Target, the HigA family addiction module antidote protein: MVTAHALAIDLRVPAPRINDIVRERRSITPDTALRLARYFGTTPQFWLNLQSSFDLRKAEREVGDKVAKEVRPMSRAA

Starting minibinder: SERRRRAEEIIREMEEVLDEMAELAAELQRGGRGRREKLRRLRRALRRFYRLADELEELMRDPEIAEEFGEYYDNLRDFIEDWREFR

A model of the two together, with the target as the first chain:
């Protein structure tokens, strides 16, 4: 007989859906940022900035050249 | 120069440490095994980031370093200033 504990252990093995395995990753939420900030003595903003900085650097590596090729900067003529 | 090379290394390491912290925070949010170990790793990474920040700020006192690496320093400033607040 499978116990509730054994089922909980099986369900706690990360069971990333195909999306999680391929590319998806959950962003740091404000709730997590508040918890980490209290634990480590930082601001909550530190942790939210961490997520955005990571995402931006990843995007620059993956699509930066394509964006530079495809998007023309706005004219400054006035 | 040796200071220029060191500043470049520090910035690269600080960015790598920020990435490591982002991954650990996301893992902690998802839950699972090893919560205490991930918290210990996160604490160590935070201390390393701040030690690197101290060294970088010392190097930035050199005007040539400040001019060359100013943009990179600006990208890290929010994180460095948070450390100063809690020191």
């Amino acid at each position: 007989m499978v116990t509730a504990h054994a089922l909980a252990i099986d369900l706690r093995v990360p069971a990333p859906r195909i999306n999680d395995i391929v590319r998806e990753r959950r962003s740091i939420t404000p709730d997590t940022a508040l918890r980490l900030a209290r634990y480590f003595g930082t601001t909550p903003q530190f942790w939210l900035n961490l997520q955005s900085s990571f995402d931006l650097r990843k995007a620059e590596r993956e699509v930066g050249d394509k964006v530079a090729k495809e998007v023309r900067p706005m004219s400054r003529a006035a | 120069s040796e200071r220029r090379r060191r500043a470049e290394e520090i910035i690269r390491e600080m960015e790598e440490v920020l990435d490591e912290m982002a991954e650990l925070a996301a893992e902690l949010q998802r839950g699972g095994r090893g919560r205490r170990e991930k918290l210990r790793r996160l604490r160590r990474a935070l201390r390393r980031f701040y030690r690197l920040a101290d060294e970088l700020e010392e190097l930035m006192r050199d005007p040539e370093i400040a001019e060359e690496f100013g943009e990179y320093y600006d990208n890290l400033r929010d994180f460095i200033e948070d450390w100063r607040e809690f020191r």

All structures and effects on binding described here were computed, and none has been tested experimentally.

## Step 1: L46D and F79Y

Binder Leu46 (helix 2) lay against target Phe40 and Phe46, and Phe79 (helix 3) against target Phe46, Asn49 and Leu50. The variant scored far below the starting design and was dropped. It could not be placed reliably, possibly because burying aspartate among aromatic rings is costly.

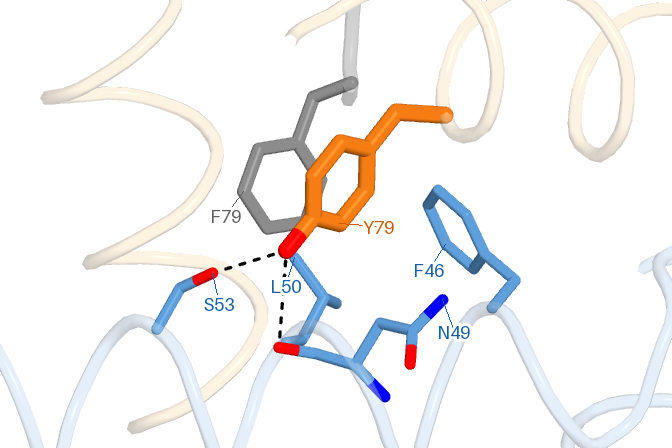
F79Y beside target Phe46, Asn49 and Leu50, with the old side chain gray, the new one orange and target residues blue. Throughout, dashed lines are the polar contacts of just the one model drawn; a bond that most other predictions lack is treated as absent in the text.

## Step 2: A25I and F86E

Ala25 (helix 1) contacted target Ile28 and Trp47, while loop residue Phe86 covered target Gly41, Thr42 and Thr43. The changes were predicted to weaken binding and were discarded. The binding mode was uncertain; isoleucine may have crowded the site, or glutamate replaced the ring poorly.

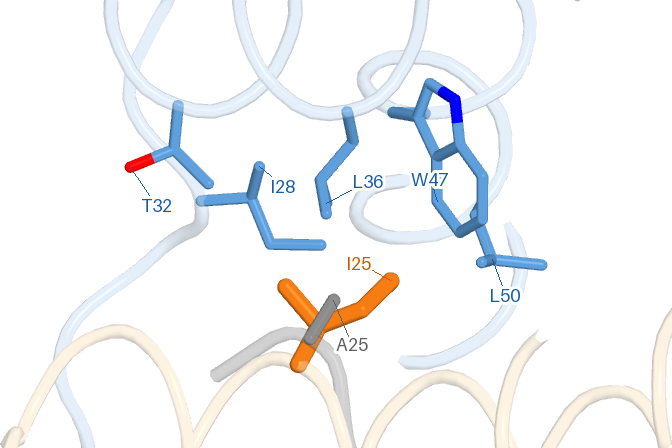
A25I, laid onto the earlier pose, near target Ile28 and Trp47.

## Step 3: A26K and L28S

In helix 1, Ala26 grazed target Arg25, Arg26 and Ile28, and Leu28 grazed target Leu36. The variant scored level with the parent sequence, which was retained. Lysine reached target Arg26 and Ser27, but Gln29 stopped packing against target Thr29, perhaps offsetting any gain.

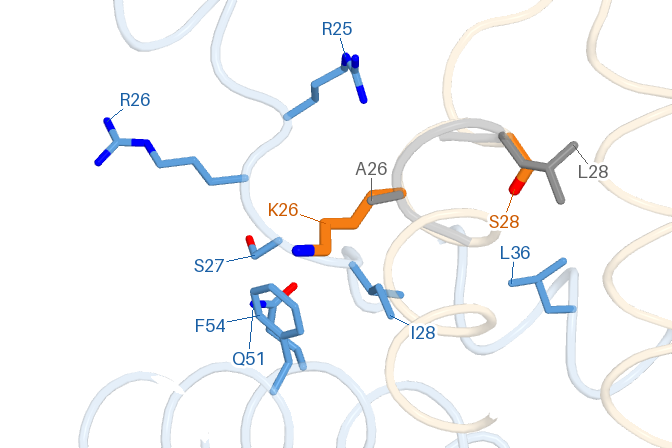
A26K and L28S with target Arg26, Ser27 and Leu36.

## Step 4: D19F and L39R

Asp19 (helix 1) touched target Phe54 and formed a salt bridge with target Arg57; Leu39 (helix 2) met target Tyr39 and Phe40. This pair was inferior by the score and was rejected. No dependable pose emerged, plausibly because a charge pair was removed and a charge entered an aromatic patch.

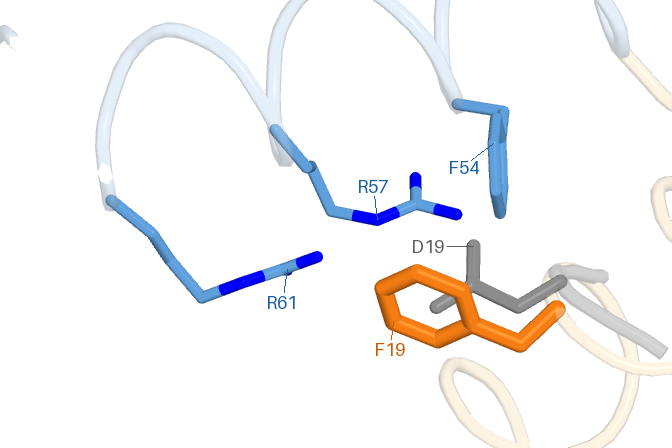
D19F, laid onto the earlier pose, near target Phe54 and Arg57.

## Step 5: A26R and D78P

Ala26 only skimmed the target, and Asp78 (helix 3) lay at the fringe of target Asn49. The variant scored above the starting design and became the parent sequence. The long arginine side chain hydrogen-bonded to target Gln51, a likelier source of the gain than the still peripheral proline.

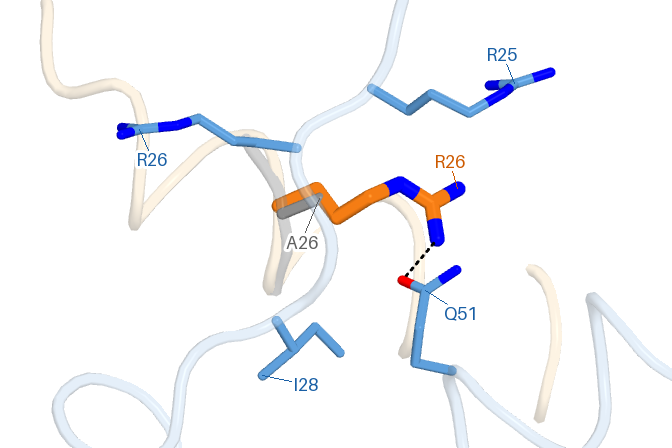
A26R with target Arg25, Arg26, Ile28 and Gln51.

## Step 6: N75R and W83N

Neither Asn75 (helix 3) nor loop residue Trp83 had a persistent target contact. Together, the changes were predicted to strengthen binding, and both were carried forward. Arg75 formed a salt bridge with target Glu60, probably extending the interface, while Asn83 remained unengaged.

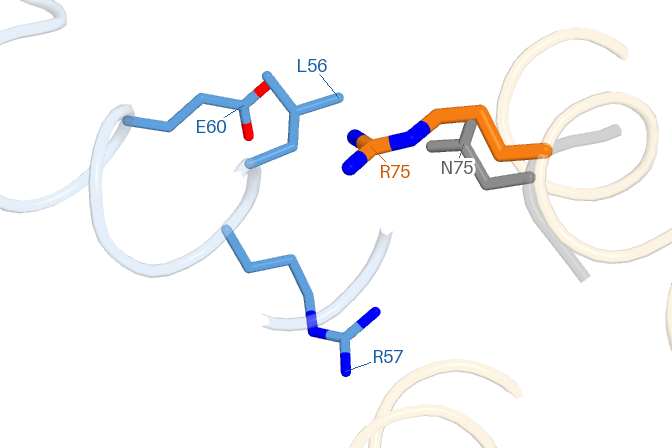
N75R with target Leu56, Arg57 and Glu60.

## Step 7: R26E and F79Y

Binder Arg26 engaged target Gln51 and Phe54, and Phe79 rested on target Phe46, Asn49, Leu50 and Ser53. The variant fell far below the parent sequence in score and was dropped. Glu26 lost the Gln51 hydrogen bond and sat near target Asp55, suggesting repulsion. Tyr79 gained hydrogen bonds, including one to target Ser53, but the Arg75 salt bridge disappeared.

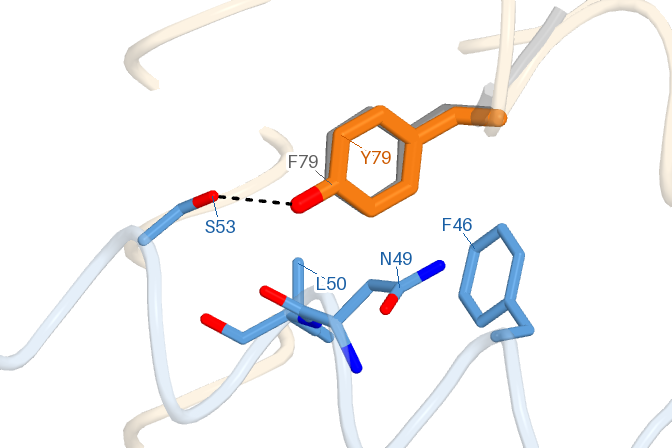
F79Y with target Phe46, Asn49, Leu50 and Ser53, the old binder laid onto the new pose.

## Step 8: E15P, L42A, L46N and E85Y

Glu15 (helix 1) touched target Arg57, and Glu85 (loop) brushed target Gly41. In helix 2, Leu42 and Leu46 both contacted target Phe40 and Trp47, with Leu46 also reaching target Phe46. The set was greatly inferior by the score and was discarded. Ala42 kept only Phe40, Asn46 scarcely reached the target, and the binder shifted. Lost hydrophobic packing probably contributed, although proline may also have distorted helix 1.

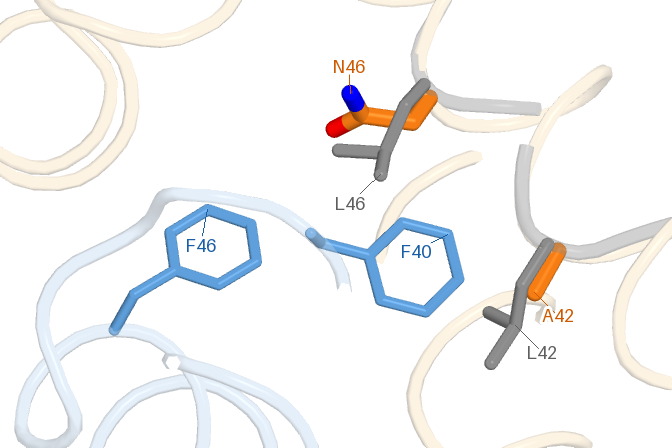
L42A and L46N with target Phe40 and Phe46, the old binder laid onto the new pose.

## Step 9: R26W and L39W

Binder Arg26 hydrogen-bonded to target Gln51, and Leu39 adjoined target Tyr39 and Phe40. Weaker binding was predicted, so the parent sequence stayed. Trp26 turned to target Arg25 and Arg26, and Trp39 added target Leu36. The extra surface apparently did not compensate for losing the Gln51 bond and the contact between Met21 and target Leu50.

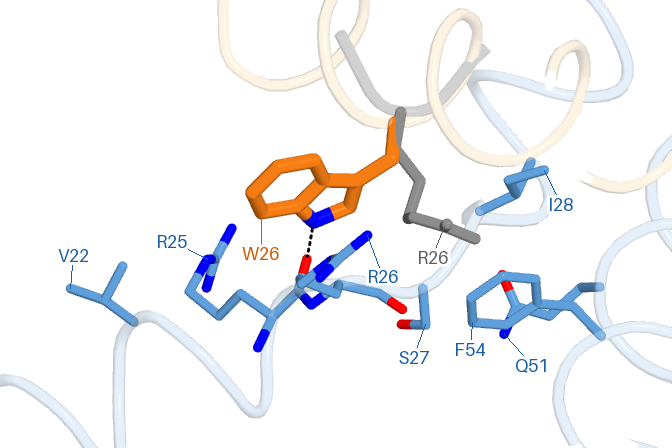
R26W with target Arg25, Arg26, Gln51 and Phe54.

## Step 10: E15F and A22V

Glu15 lay against target Arg57, whereas Ala22 (helix 1) barely reached target Ile28, Leu50 and Phe54. The variant was superior by the score and was adopted. Phe15 kept the Arg57 contact, and Val22 packed against Leu50 and Phe54, probably filling a hydrophobic gap. Salt bridges also appeared from binder Arg26 to target Asp55 and from Glu23 to target Arg25.

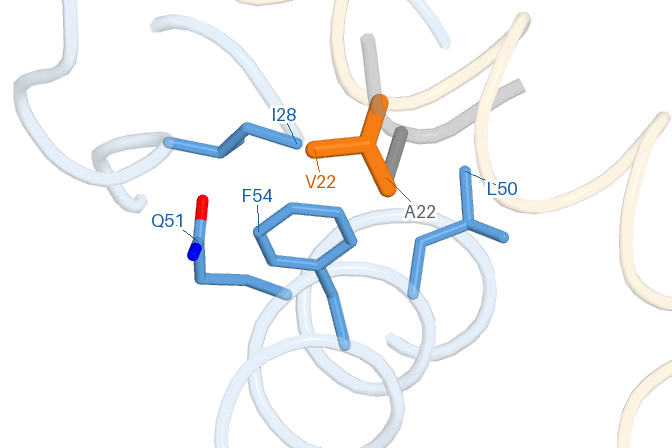
A22V with target Ile28, Leu50 and Phe54.

## Step 11: Y72F and D82E

In helix 3, Tyr72 had no lasting target contact, while Asp82 hydrogen-bonded to the side chain and backbone of target Thr43 and touched target Phe46. Predicted binding was essentially unchanged, and neither change was kept. Glu82 lost those hydrogen bonds, suggesting that they were dispensable here.

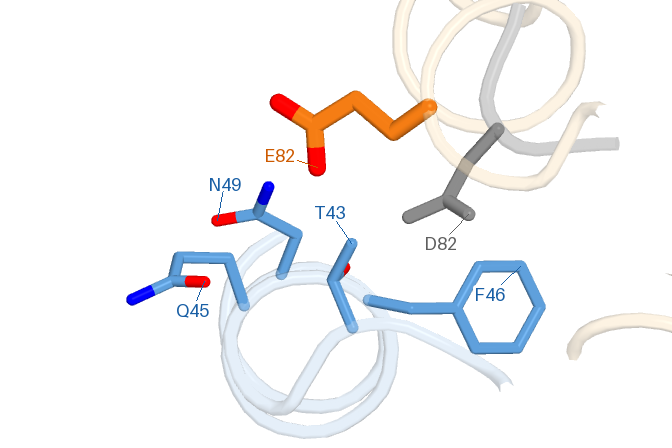
D82E with target Thr43 and Phe46, the old binder laid onto the new pose.

## Step 12: R4E, R30E, F79I and D82E

In helix 1, Arg4 was clear of the target and Arg30 grazed target Glu24. Phe79 covered target Phe46, Asn49, Leu50 and Ser53, and Asp82 held target Thr43. The combination scored above the parent sequence and replaced it. Glu30 formed salt bridges with target Arg23 and Arg25, a plausible benefit, though no change was isolated. Ile79 kept all but the Ser53 contact, Glu82 hydrogen-bonded to Thr43, and helix 1 newly engaged target Ala8 and Ile9.

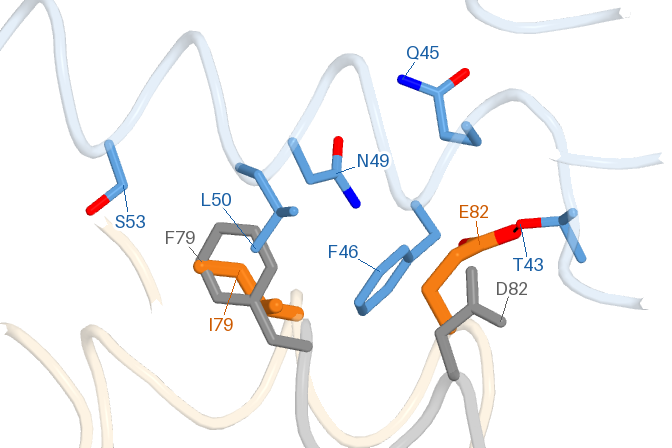
F79I and D82E with target Thr43, Phe46 and Leu50, the old binder laid onto the new pose.

## Step 13: R12W and M21Y

In helix 1, binder Arg12 hydrogen-bonded to the backbone of target Ala8, and Met21 contacted target Leu50. The changes were predicted to weaken binding greatly and were rejected. Trp12 met target Arg12 and Val13, and Tyr21 added target Phe46. However, the Ala8 bond and contacts with target Ile9, Leu11 and Ser53 vanished, suggesting that the bulky rings fitted poorly.

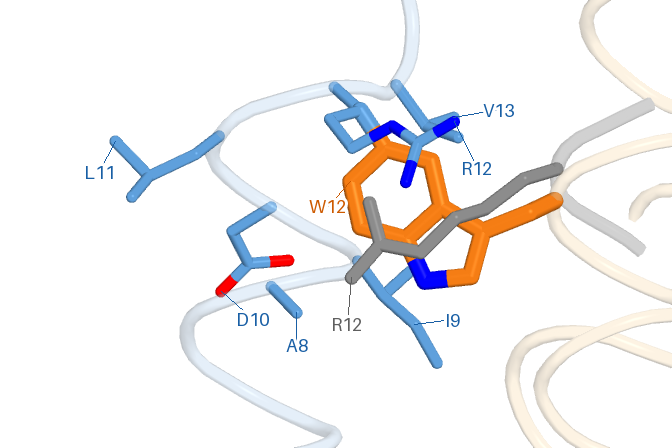
R12W with target Ala8, Ile9, Arg12 and Val13.

## Step 14: V22A and E23R

Val22 sat against target Leu50 and Phe54, and neighboring Glu23 skirted target Phe54. The variant scored below the parent sequence and was dropped. Ala22 made only marginal contact, Arg23 of the binder made no stable one, and the salt bridge to target Asp55 was lost. Looser packing at position 22 was a likely cause.

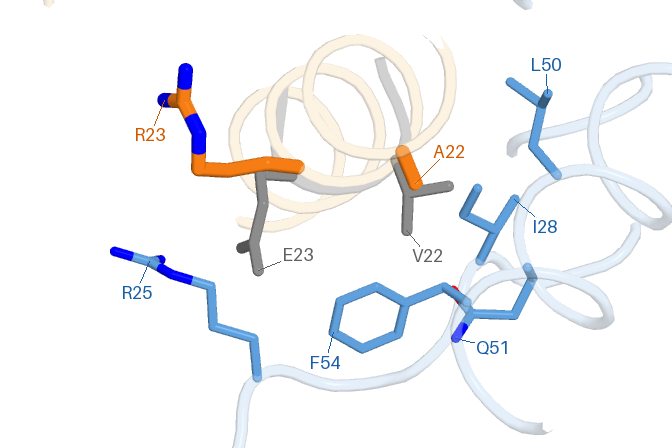
V22A and E23R with target Arg25, Leu50 and Phe54.

## Step 15: E23D and E27A

In helix 1, Glu23 lightly touched target Phe54, and Glu27 leaned on target Arg25. The score was comparable, and the parent sequence was retained. Asp23 paired with Arg25 as Ala27 withdrew from it, so one interaction may have replaced another.

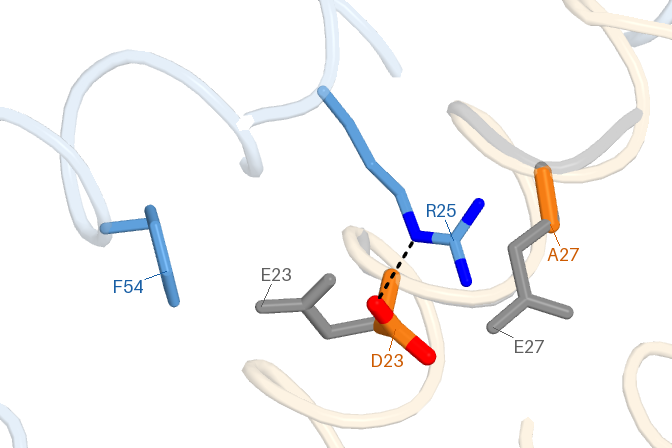
E23D and E27A with target Arg25 and Phe54.

## Step 16: E8R, E27D, Q29L and L46N

Glu8 (helix 1) contacted target Ile9, Glu27 target Arg25, and Leu46 target Phe40 and Phe46. Gln29 (helix 1) hydrogen-bonded to the backbone of target Arg26, Ser27 and Thr29 and to the hydroxyls of target Thr29 and Thr32. The variant was far inferior by the score and was discarded. The binder moved, and positions 8, 27 and 46 disengaged. Leu29 touched target Thr32 and Leu36, but its side chain could not hydrogen-bond. Losing both a polar and a hydrophobic anchor probably explained much of the decline.

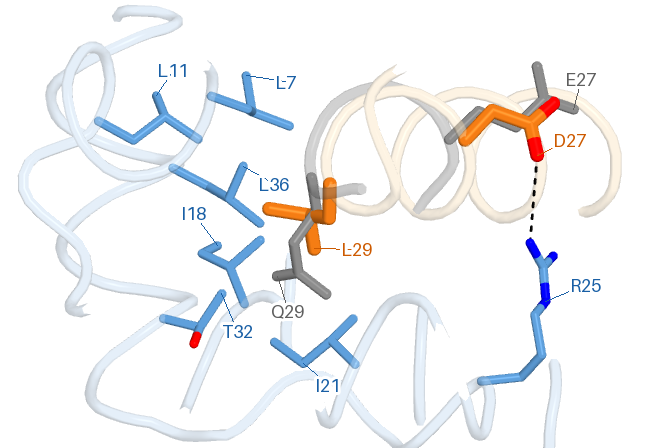
Q29L and E27D with target Arg25, Thr32 and Leu36, the old binder laid onto the new pose.

## Step 17: E27M and E67R

Glu27 rested on target Arg25, while Glu67 (helix 3) had no regular target partner. Predicted binding stayed about the same, and the changes were not kept. Met27 preserved the contact and Arg67 remained free, implying that neither position required an acid.

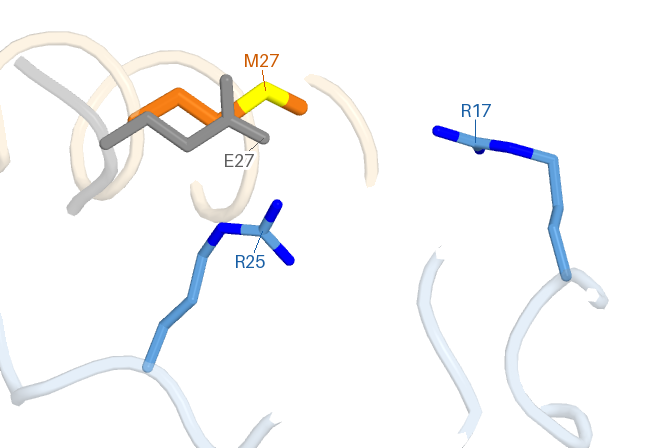
E27M with target Arg17 and Arg25.

## Step 18: V22A and N83W

Val22 contacted target Leu50 and Phe54, and Asn83 now touched target Thr42 and Phe46. The pair was predicted to weaken binding and was rejected. Ala22 lost Phe54, Trp83 lost Phe46, and the salt bridge to target Asp55 broke again. The parallel with step 14 supported a role for valine, although V22A was never tried alone.

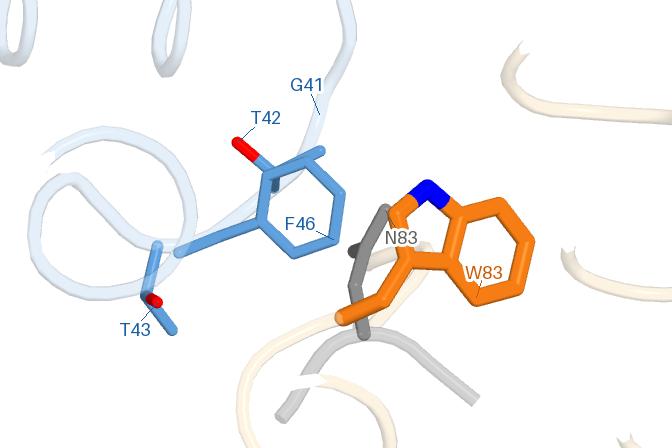
N83W with target Thr42, Thr43 and Phe46.

## Final design and target preferences

The best design came from step 12 and scored far above the start, with a confidently modeled interface. It carried R4E, E15F, A22V, A26R, R30E, N75R, D78P, F79I, D82E and W83N.

Final sequence: SERERRAEEIIREMFEVLDEMVELARELQEGGRGRREKLRRLRRALRRFYRLADELEELMRDPEIAEEFGEYYDRLRPIIEENREFR

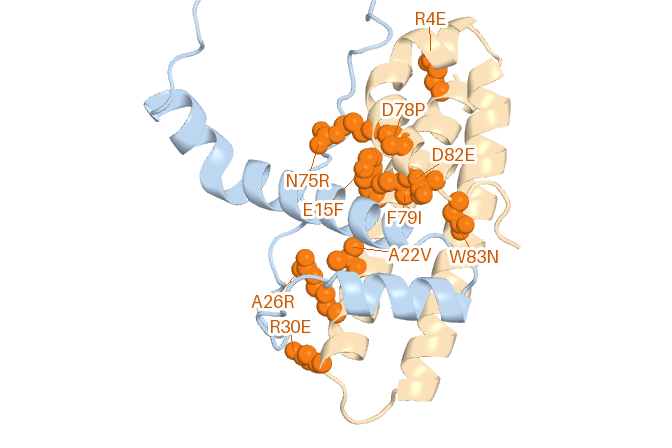
The final complex, with the target pale blue, the binder pale orange and side chains differing from the start as orange spheres.

Because changes were always combined, individual preferences remained inferences. The predictions favored mostly aliphatic side chains on the target's hydrophobic face: binder Leu39, Leu42 and Leu46 around target Phe40, and Leu18, Met21, Val22 and Ile79 around target Leu50. Phe15 and Tyr72 covered target Leu11, and a small residue appeared to suit position 25.

Around this core, the predictions favored Gln29 for hydrogen bonds to target Thr29 and Thr32, and an acid at position 82 beside target Thr43. They also favored complementary charges: binder Arg26 with target Asp55, Arg75 with target Glu60, Asp19 with target Arg57, and Glu30 with target Arg23 and Arg25. Positions 27 and 67 appeared tolerant.

The predictions argued against polar residues at position 46, a return to alanine at 22 and an acid at 26. Variants introducing large aromatics at 12, 21, 26 or 39, or tyrosine at 79, also scored lower, even where those residues gained contacts.